# Designing a minibinder against an SCP2 domain-containing protein

The target is an SCP2 domain-containing protein from Pseudomonadota.

Target sequence: MTPPDRFARLPRLLAADADLMRRGHWLTVECRIDIGAEPFFLSISAGAIANLDRGLRLMRSTAFTFRAAEEAWARYWEPIPKPGWHDLFALTKRGAASMEGDLRPLLQNLQYFKDLLALPRLAQGA

Starting binder sequence: GMTLEEIVRRIIAILEASLRAMEAAGAPYDPARRKKYKLYVIYLAFFREQLRKIEAGERPIDERNARTFLHHIAN

The two are predicted to dock like this:
Amino acid sequence: MTPPDRFARLPRLLAADADLMRRGHWLTVECRIDIGAEPFFLSISAGAIANLDRGLRLMRSTAFTFRAAEEAWARYWEPIPKPGWHDLFALTKRGAASMEGDLRPLLQNLQYFKDLLALPRLAQGA
Amino acid sequence: GMTLEEIVRRIIAILEASLRAMEAAGAPYDPARRKKYKLYVIYLAFFREQLRKIEAGERPIDERNARTFLHHIAN
């Protein structure tokens, strides 16, 4: 299963994790997650995924973008990632990922996003 | 353990020291390093605002999220 295909499973993965949704209850945000050349537009409403659109959407307004190469996401989503590839900020620290835009929702809800973006580790490989 | 204010002040101190080191190494003028420099400027502004909120009695970042961030930038 490719990294974009794994990420596309995120709405189902989050729906199975009521505790994580509850921890994000006060969070409503539009953000963009880039997996290599494939942008995803993620709408979070009260800690749940209201929508996940795969592919470029012109004129879509988002608070922030988190971007990494497909290969970086593949390493990050290994069941037991190696040190330096195991954490979002480890990726940004080594230059394997970048962030831009209004980072306040991300920083205010850092643990929620770390757990959310790690959920694809649970997706079965094809 | 550290209070939320102590955590936020420690984060600010680390970010300030990191930015001074990046400036001394020419990061604002080097395209390869400028992205990290700008990111740290954004981080600093965010945590200075959290400190202002703490001092004003407004609701700041949760302690757990602040602790998580401190762990990442201190290592």
């Amino acid at each position: 299963m490719t990294p974009p295909d794994r990420f596309a499973r995120l709405p189902r993965l989050l729906a199975a994790d009521a505790d994580l949704m509850r921890r994000g209850h006060w969070l409503t945000v539009e953000c963009r997650i880039d997996i290599g050349a494939e942008p995803f537009f993620l709408s979070i409403s009260a800690g749940a995924i209201a929508n996940l659109d795969r592919g470029l959407r012109l004129m879509r307004s988002t608070a922030f973008t988190f971007r990494a190469a497909e290969e970086a996401w593949a390493r990050y989503w290994e069941p037991i990632p190696k040190p330096g590839w195991h954490d979002l900020f480890a990726l940004t620290k080594r230059g394997a990922a970048s962030m831009e835009g209004d980072l306040r929702p991300l920083l205010q809800n850092l643990q929620y996003f770390k757990d959310l973006l790690a959920l694809p580790r649970l997706a079965q490989g094809a | 353990g550290m209070t939320l204010e102590e955590i936020v002040r420690r984060i600010i101190a680390i970010l300030e020291a990191s930015l001074r080191a990046m400036e001394a190494a020419g990061a604002p003028y080097d395209p390869a390093r400028r992205k990290k420099y700008k990111l740290y400027v954004i981080y600093l502004a965010f945590f200075r605002e959290q400190l202002r909120k703490i001092e004003a009695g407004e609701r700041p970042i949760d302690e757990r999220n602040a602790r998580t961030f401190l762990h990442h930038i201190a290592n």

All structures and outcomes here are computed predictions, and no binding has been measured.

## Mutant 1

Q: If I introduce Asn65Leu and Ile73Phe into the binder, does binding go down?

A: Yes, predicted binding drops sharply. Asn65, on the binder's third helix, hydrogen-bonds to the backbone of target Gln108, Leu110 and Gln111. Leucine cannot form these bonds, and binder Thr68 loses its contacts too. Ile73 only grazes the target, so Asn65Leu is the likelier cause.

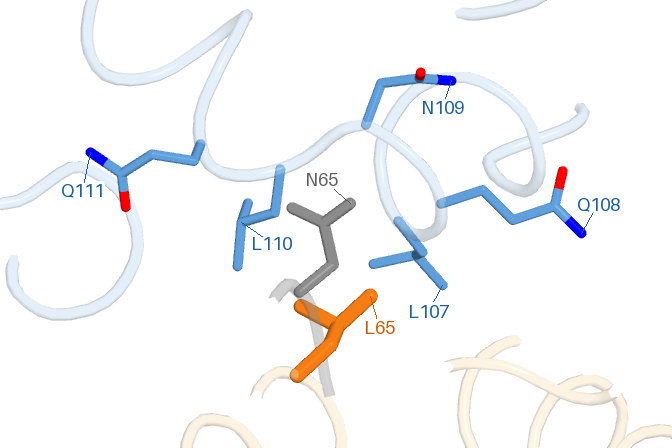
Asn65Leu beside target Gln108, Leu110 and Gln111, with the old side chain gray, the new one orange and target residues blue. In every panel, a dashed line is a polar contact in that particular model; the discussion ignores those that don't recur across predictions.

## Mutant 2

Q: Relative to the starting design, is the Thr68Tyr and Ile73Trp mutant a tighter or a looser binder?

A: Much looser, as modelled. On the third helix, Thr68 hydrogen-bonds to target Gln111. Tyrosine bonds to target Asp87 instead, and binder Asn65 loses its hold on target Asn109 and Leu110. Trp73 makes no lasting contact. The bulky tyrosine may unsettle the helix's fit.

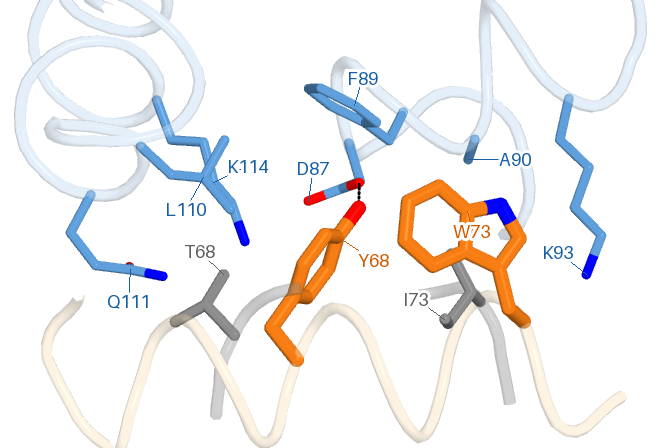
Thr68Tyr and Ile73Trp with target Asp87, Phe89, Lys93 and Gln111.

## Mutant 3

Q: What do Ile61Val and Thr68Arg do to affinity?

A: They greatly reduce predicted affinity. Ile61, in a binder loop, brushes target Leu107 and Gln108, while Thr68 rests against target Leu110 and Lys114. Arginine could be too long or repelled by that lysine, but the mutant cannot be placed reliably, so its contacts are unknown.

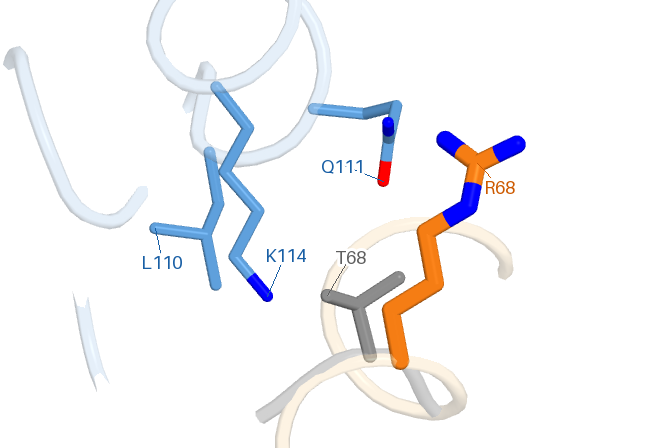
Thr68Arg with target Leu110, Gln111 and Lys114.

## Mutant 4

Q: In which direction do Ile42Tyr, Phe46Asn, Lys53Leu and Asn65Met push binding?

A: Steeply downward in the prediction, with no dependable bound structure. The substitutions remove the second-helix Phe46 ring, which lies against target Arg104, Leu107 and Gln108, and the hydrogen-bonding amide of Asn65. Either loss could matter, as could enlarging Ile42 beside target Leu103.

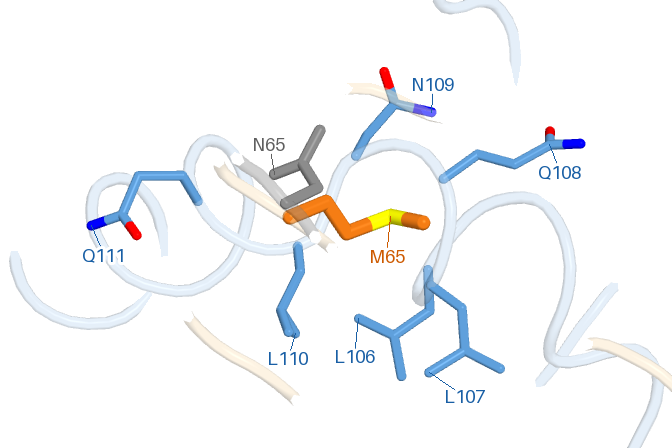
Asn65Met, overlaid on the earlier design's pose, with target Gln108, Leu110 and Gln111.

## Mutant 5

Q: Would you expect Lys35Ser, Tyr43Val, Asn65Gln and His72Phe to help the binder engage the target?

A: No, they are predicted to hinder it badly. Val43 keeps tyrosine's contact with target Leu107 but misses Met99. Gln65 bonds to the target backbone at Leu110 and Gln111, but no longer at Gln108. Phe72 touches more target residues than histidine does, without rescuing the combination.

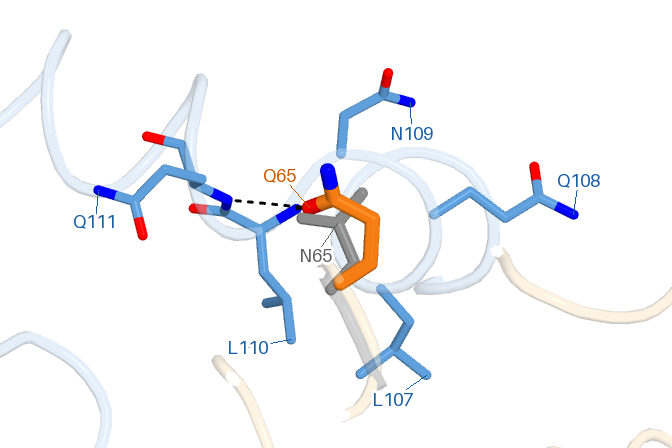
Asn65Gln with target Gln108, Asn109, Leu110 and Gln111.

## Mutant 6

Q: Compared with the starting design, does the Lys35Asp version have improved binding?

A: No, predicted binding is on a par, and the substitution is not kept. Lys35, on the second helix, only skims target Ser98, and aspartate makes no stable contact. That may be why reversing the charge matters so little.

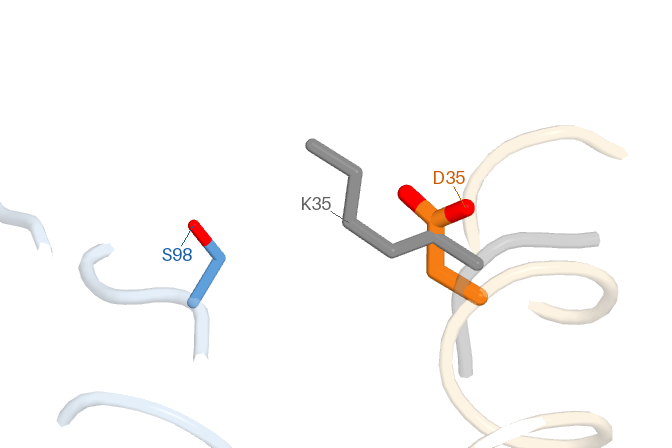
Lys35Asp with target Ser98.

## Mutant 7

Q: So if I introduce Ile42Thr and Ile73Val, does binding go down?

A: No, computed binding holds steady. Threonine, branched like isoleucine, still sits against target Leu103, and Val73 gives up only a glancing contact with target Lys93. The starting design remains the best so far.

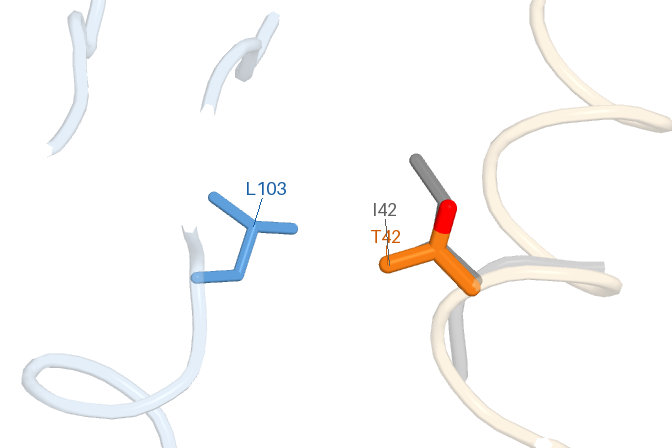
Ile42Thr with target Leu103.

## Mutant 8

Q: Is the Tyr43Phe mutant a tighter or a looser binder than the best design so far?

A: Tighter, by prediction, and it is carried forward. On the second helix, Tyr43 lies against target Met99 and Leu107, whereas phenylalanine meets target Phe89 and Leu107. Dropping the hydroxyl probably suits this nonpolar patch, even though binder Leu39 loses contact with target Met99.

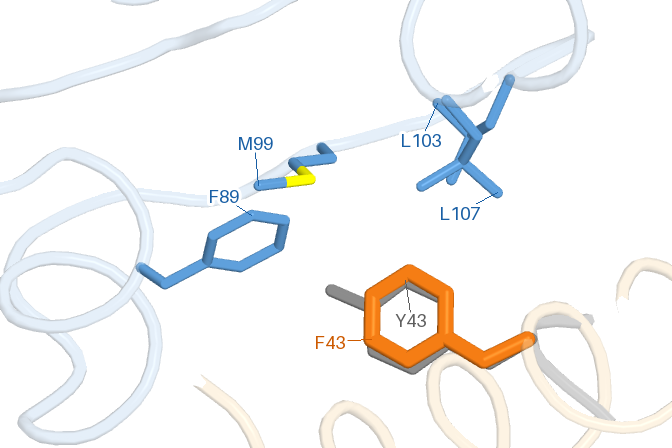
Tyr43Phe with target Phe89, Met99, Leu103 and Leu107.

## Mutant 9

Q: Please excuse the basic question, but what do Lys36Glu, Lys38Arg, Thr68Ser and His71Asp do to affinity?

A: They raise predicted affinity, and all four are kept. Ser68 retains threonine's hydrogen bond to target Gln111 and adds bonds to target Lys114 through both its side chain and its backbone. Binder Leu39 regains target Met99, while Phe43 loses target Phe89 and Asn65 stops packing against target Leu110. The other substituted residues make no lasting contact, so serine is a plausible source of the gain, though it is not tested alone.

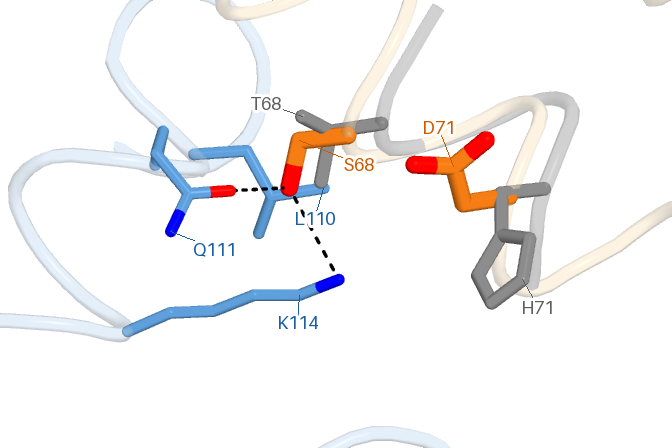
Thr68Ser and His71Asp with target Leu110, Gln111 and Lys114.

## Mutant 10

Q: In which direction does Arg33Ser push binding?

A: Nowhere; modelled binding stays put, and the substitution is left behind. Neither side chain at this binder loop position stays in contact with the target.

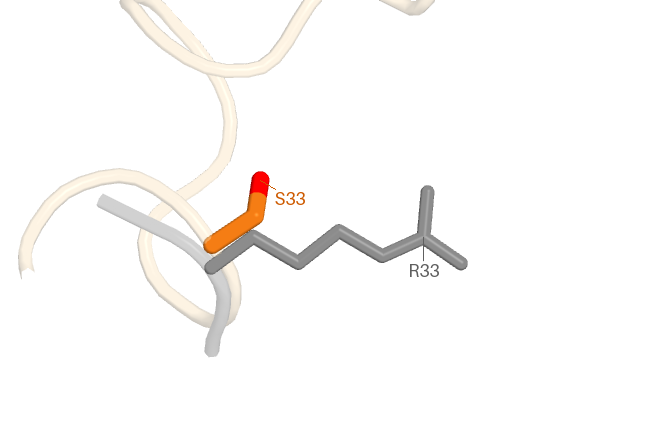
Arg33Ser, with no target residue near enough to draw.

## Mutant 11

Q: Would you expect Arg59Tyr, Ile61Arg, Ser68Asp and His72Asp to help engagement?

A: No, they are expected to hinder it severely, and no reliable pose emerges. In the best design so far, Ile61 touches target Gln108, Ser68 touches target Leu110, and His72 rests on target Phe89. Charges beside those last two nonpolar residues may be costly, but the substitutions cannot be judged separately.

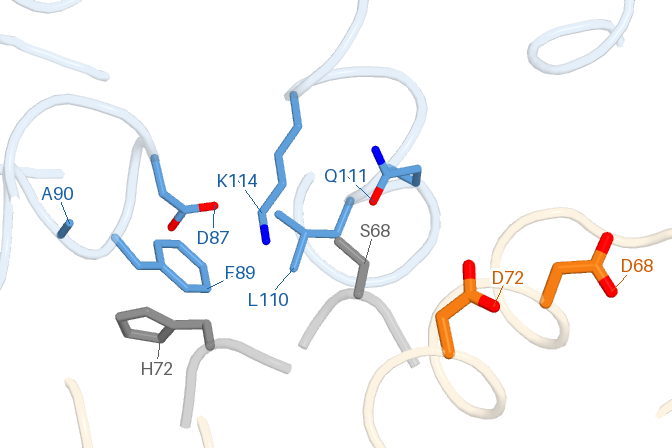
Ser68Asp and His72Asp, overlaid on the earlier design's pose, with target Asp87, Phe89, Leu110 and Lys114.

## Mutant 12

Q: Compared with the best design so far, has Leu39Phe improved binding?

A: No, computed binding is about equal, so leucine stays. Both side chains reach target Met99 from the second helix, suggesting room for a larger nonpolar group but no reward for it.

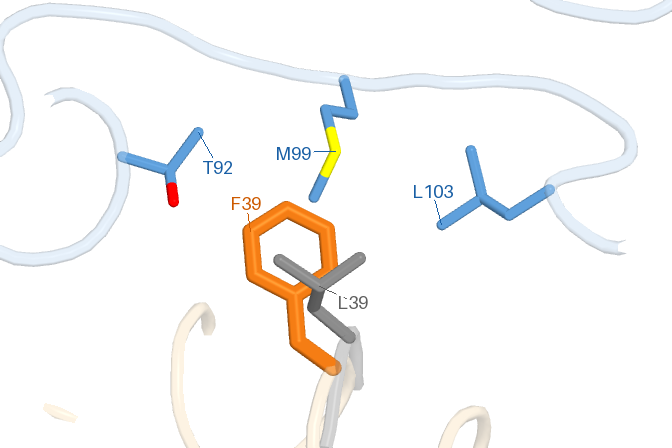
Leu39Phe with target Thr92, Met99 and Leu103.

## Mutant 13

Q: If I introduce Lys35Gln and Phe69Met, does binding go down?

A: No, predicted binding goes up, and both are carried forward. Where lysine only skims the surface, Gln35 settles against target Ser98 and hydrogen-bonds to the backbone of target Ala97. On the third helix, Met69 keeps phenylalanine's contacts with target Phe89 and Leu110 but releases Leu107. Binder Glu36, Ile42 and Phe43 pick up contacts with target Lys93, Leu103 and Phe89, respectively. The new bond, methionine's flexibility or both may seat the second helix better.

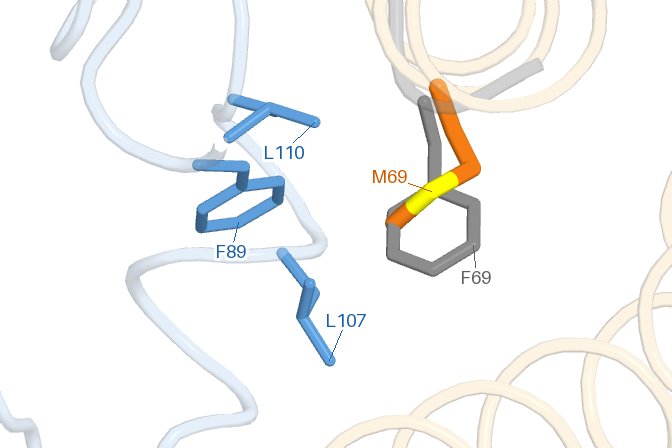
Phe69Met with target Phe89, Leu107 and Leu110.

## Mutant 14

Q: Is the Ile61Val and Ser68Arg mutant tighter or looser than the best design so far?

A: Far looser, according to the prediction. Arg68 forms a salt bridge with target Asp87 and still bonds to target Gln111, but it replaces serine's hydrogen bonds to target Lys114 with a nearby like charge. The shorter Val61 hardly reaches target Gln108. Together these changes appear to outweigh the salt bridge.

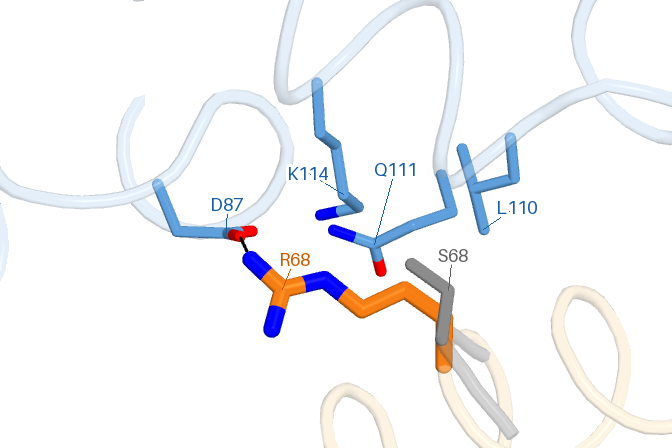
Ser68Arg with target Asp87, Leu110, Gln111 and Lys114.

## Mutant 15

Q: What do Leu39Arg, Phe46Gln, Arg59Leu and Ile61Tyr do to affinity?

A: They cut modelled affinity heavily and leave the pose uncertain. Before the change, Leu39 lies against target Thr92 and Met99, and Phe46 against target Arg104, Leu107 and Gln108. Polar replacements plausibly spoil that packing, although the two loop substitutions may contribute.

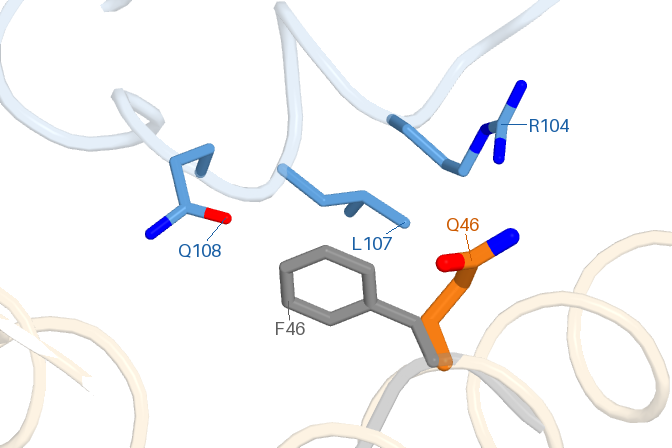
Phe46Gln, overlaid on the earlier design's pose, with target Arg104, Leu107 and Gln108.

## Mutant 16

Q: In which direction do Leu39Met and Phe43Glu push binding?

A: Downward, as computed. Met39 keeps target Met99 and trades target Thr92 for Leu103. Glu43 stays beside target Leu107 but loses the ring's contact with target Phe89, and binder Gln35 and Glu36 lose their contacts. Since position 39 tolerates another nonpolar residue, phenylalanine, the charge in a hydrophobic patch is the likelier problem.

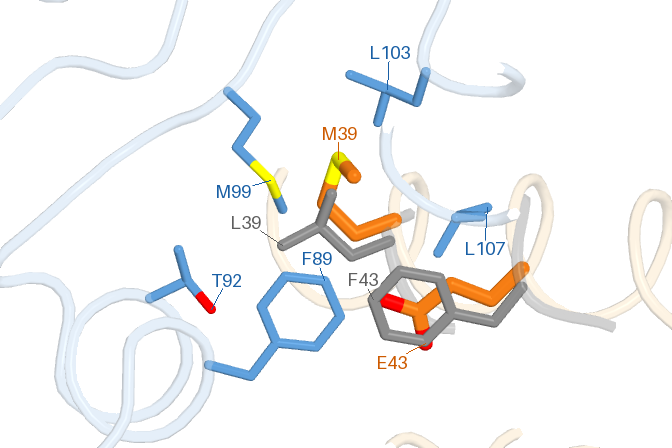
Leu39Met and Phe43Glu with target Phe89, Thr92, Met99, Leu103 and Leu107.

## Mutant 17

Q: Would you expect Ile61Asn to help the binder engage the target?

A: No, it is predicted to hinder engagement. Asparagine still touches target Gln108 and adds a hydrogen bond to its backbone. However, binder Asn65 shifts its packing from target Gln108 to Leu110, and binder Phe46 loses target Arg104. The new bond seems not to repay the disturbance around it.

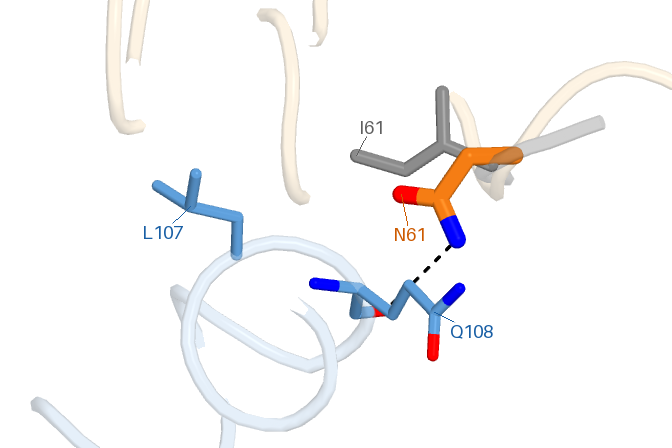
Ile61Asn with target Leu107 and Gln108.

## Mutant 18

Q: Could you tell me if the version with Leu39Gln, Phe46Met, Ser68Asn and His72Tyr improves on the best design so far?

A: No, predicted binding declines greatly. The substitutions alter both contacting helices, at residues that meet target Met99, Leu107, Lys114 and Phe89, respectively. Without a trustworthy pose, the contacts cannot show which is responsible.

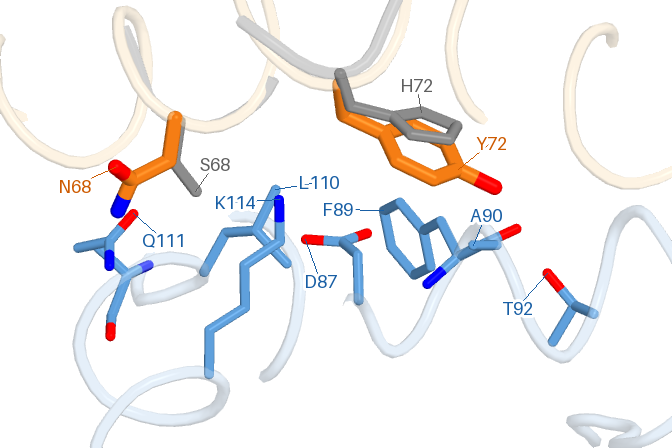
Ser68Asn and His72Tyr, overlaid on the earlier design's pose, with target Phe89, Leu110, Gln111 and Lys114.

## Mutant 19

Q: So if I introduce Met69Glu, does binding go down?

A: Yes, predicted binding drops steeply. Methionine nestles against target Phe89 and Leu110, whereas glutamate scarcely touches them, and binder Ile42 loses target Leu103. These nonpolar side chains offer a carboxylate no partner, which probably makes its charge costly to bury.

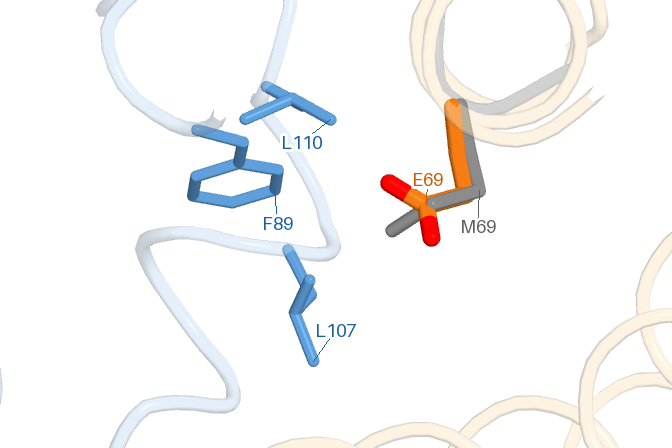
Met69Glu with target Phe89, Leu107 and Leu110.

## What this target wants from a binder

The best design overall is mutant 13, predicted to bind far better than the start. It carries Lys35Gln, Lys36Glu, Lys38Arg, Tyr43Phe, Thr68Ser, Phe69Met and His71Asp, and its interface is modelled with confidence.

Final sequence: GMTLEEIVRRIIAILEASLRAMEAAGAPYDPARRQEYRLYVIFLAFFREQLRKIEAGERPIDERNARSMLDHIAN

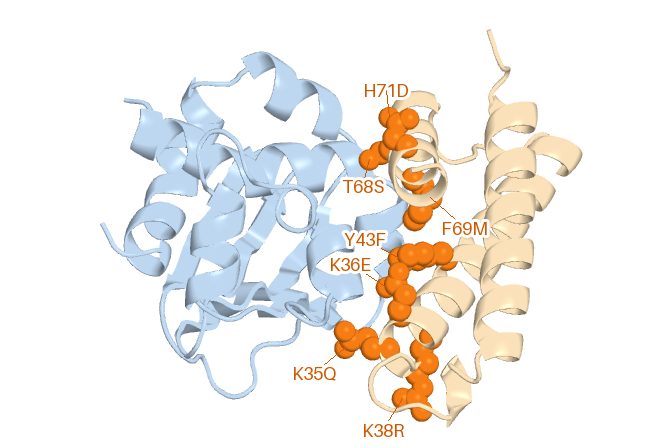
The whole final complex, with the target pale blue, the binder pale orange and side chains that differ from the start as orange spheres.

The predictions favor a nonpolar binder face over target Phe89, Met99, Leu103, Leu107 and Leu110. Binder Leu39, Ile42, Phe43, Phe46 and Met69 supply it, with His72 alongside. Phenylalanine is preferred to tyrosine at 43, and isoleucine to asparagine at loop position 61. Position 39 also accepts phenylalanine, and 42 appears to tolerate threonine.

Beside that face, they favor neutral hydrogen-bonding side chains: asparagine at 65 for the target backbone around Gln108 to Gln111, a small serine at 68 for target Gln111 and Lys114, and glutamine at 35 for the backbone of target Ala97. These preferences are inferred from mutants with several substitutions.

The clearest thing to avoid is a negative charge at binder position 69, and probably at 43. Every mutant that replaces Asn65 or Phe46, or puts tyrosine, arginine, aspartate or asparagine at 68, is also predicted to bind far worse, though each carries other substitutions too. The predictions favor new polar contacts where the surrounding packing and hydrogen bonds largely survive.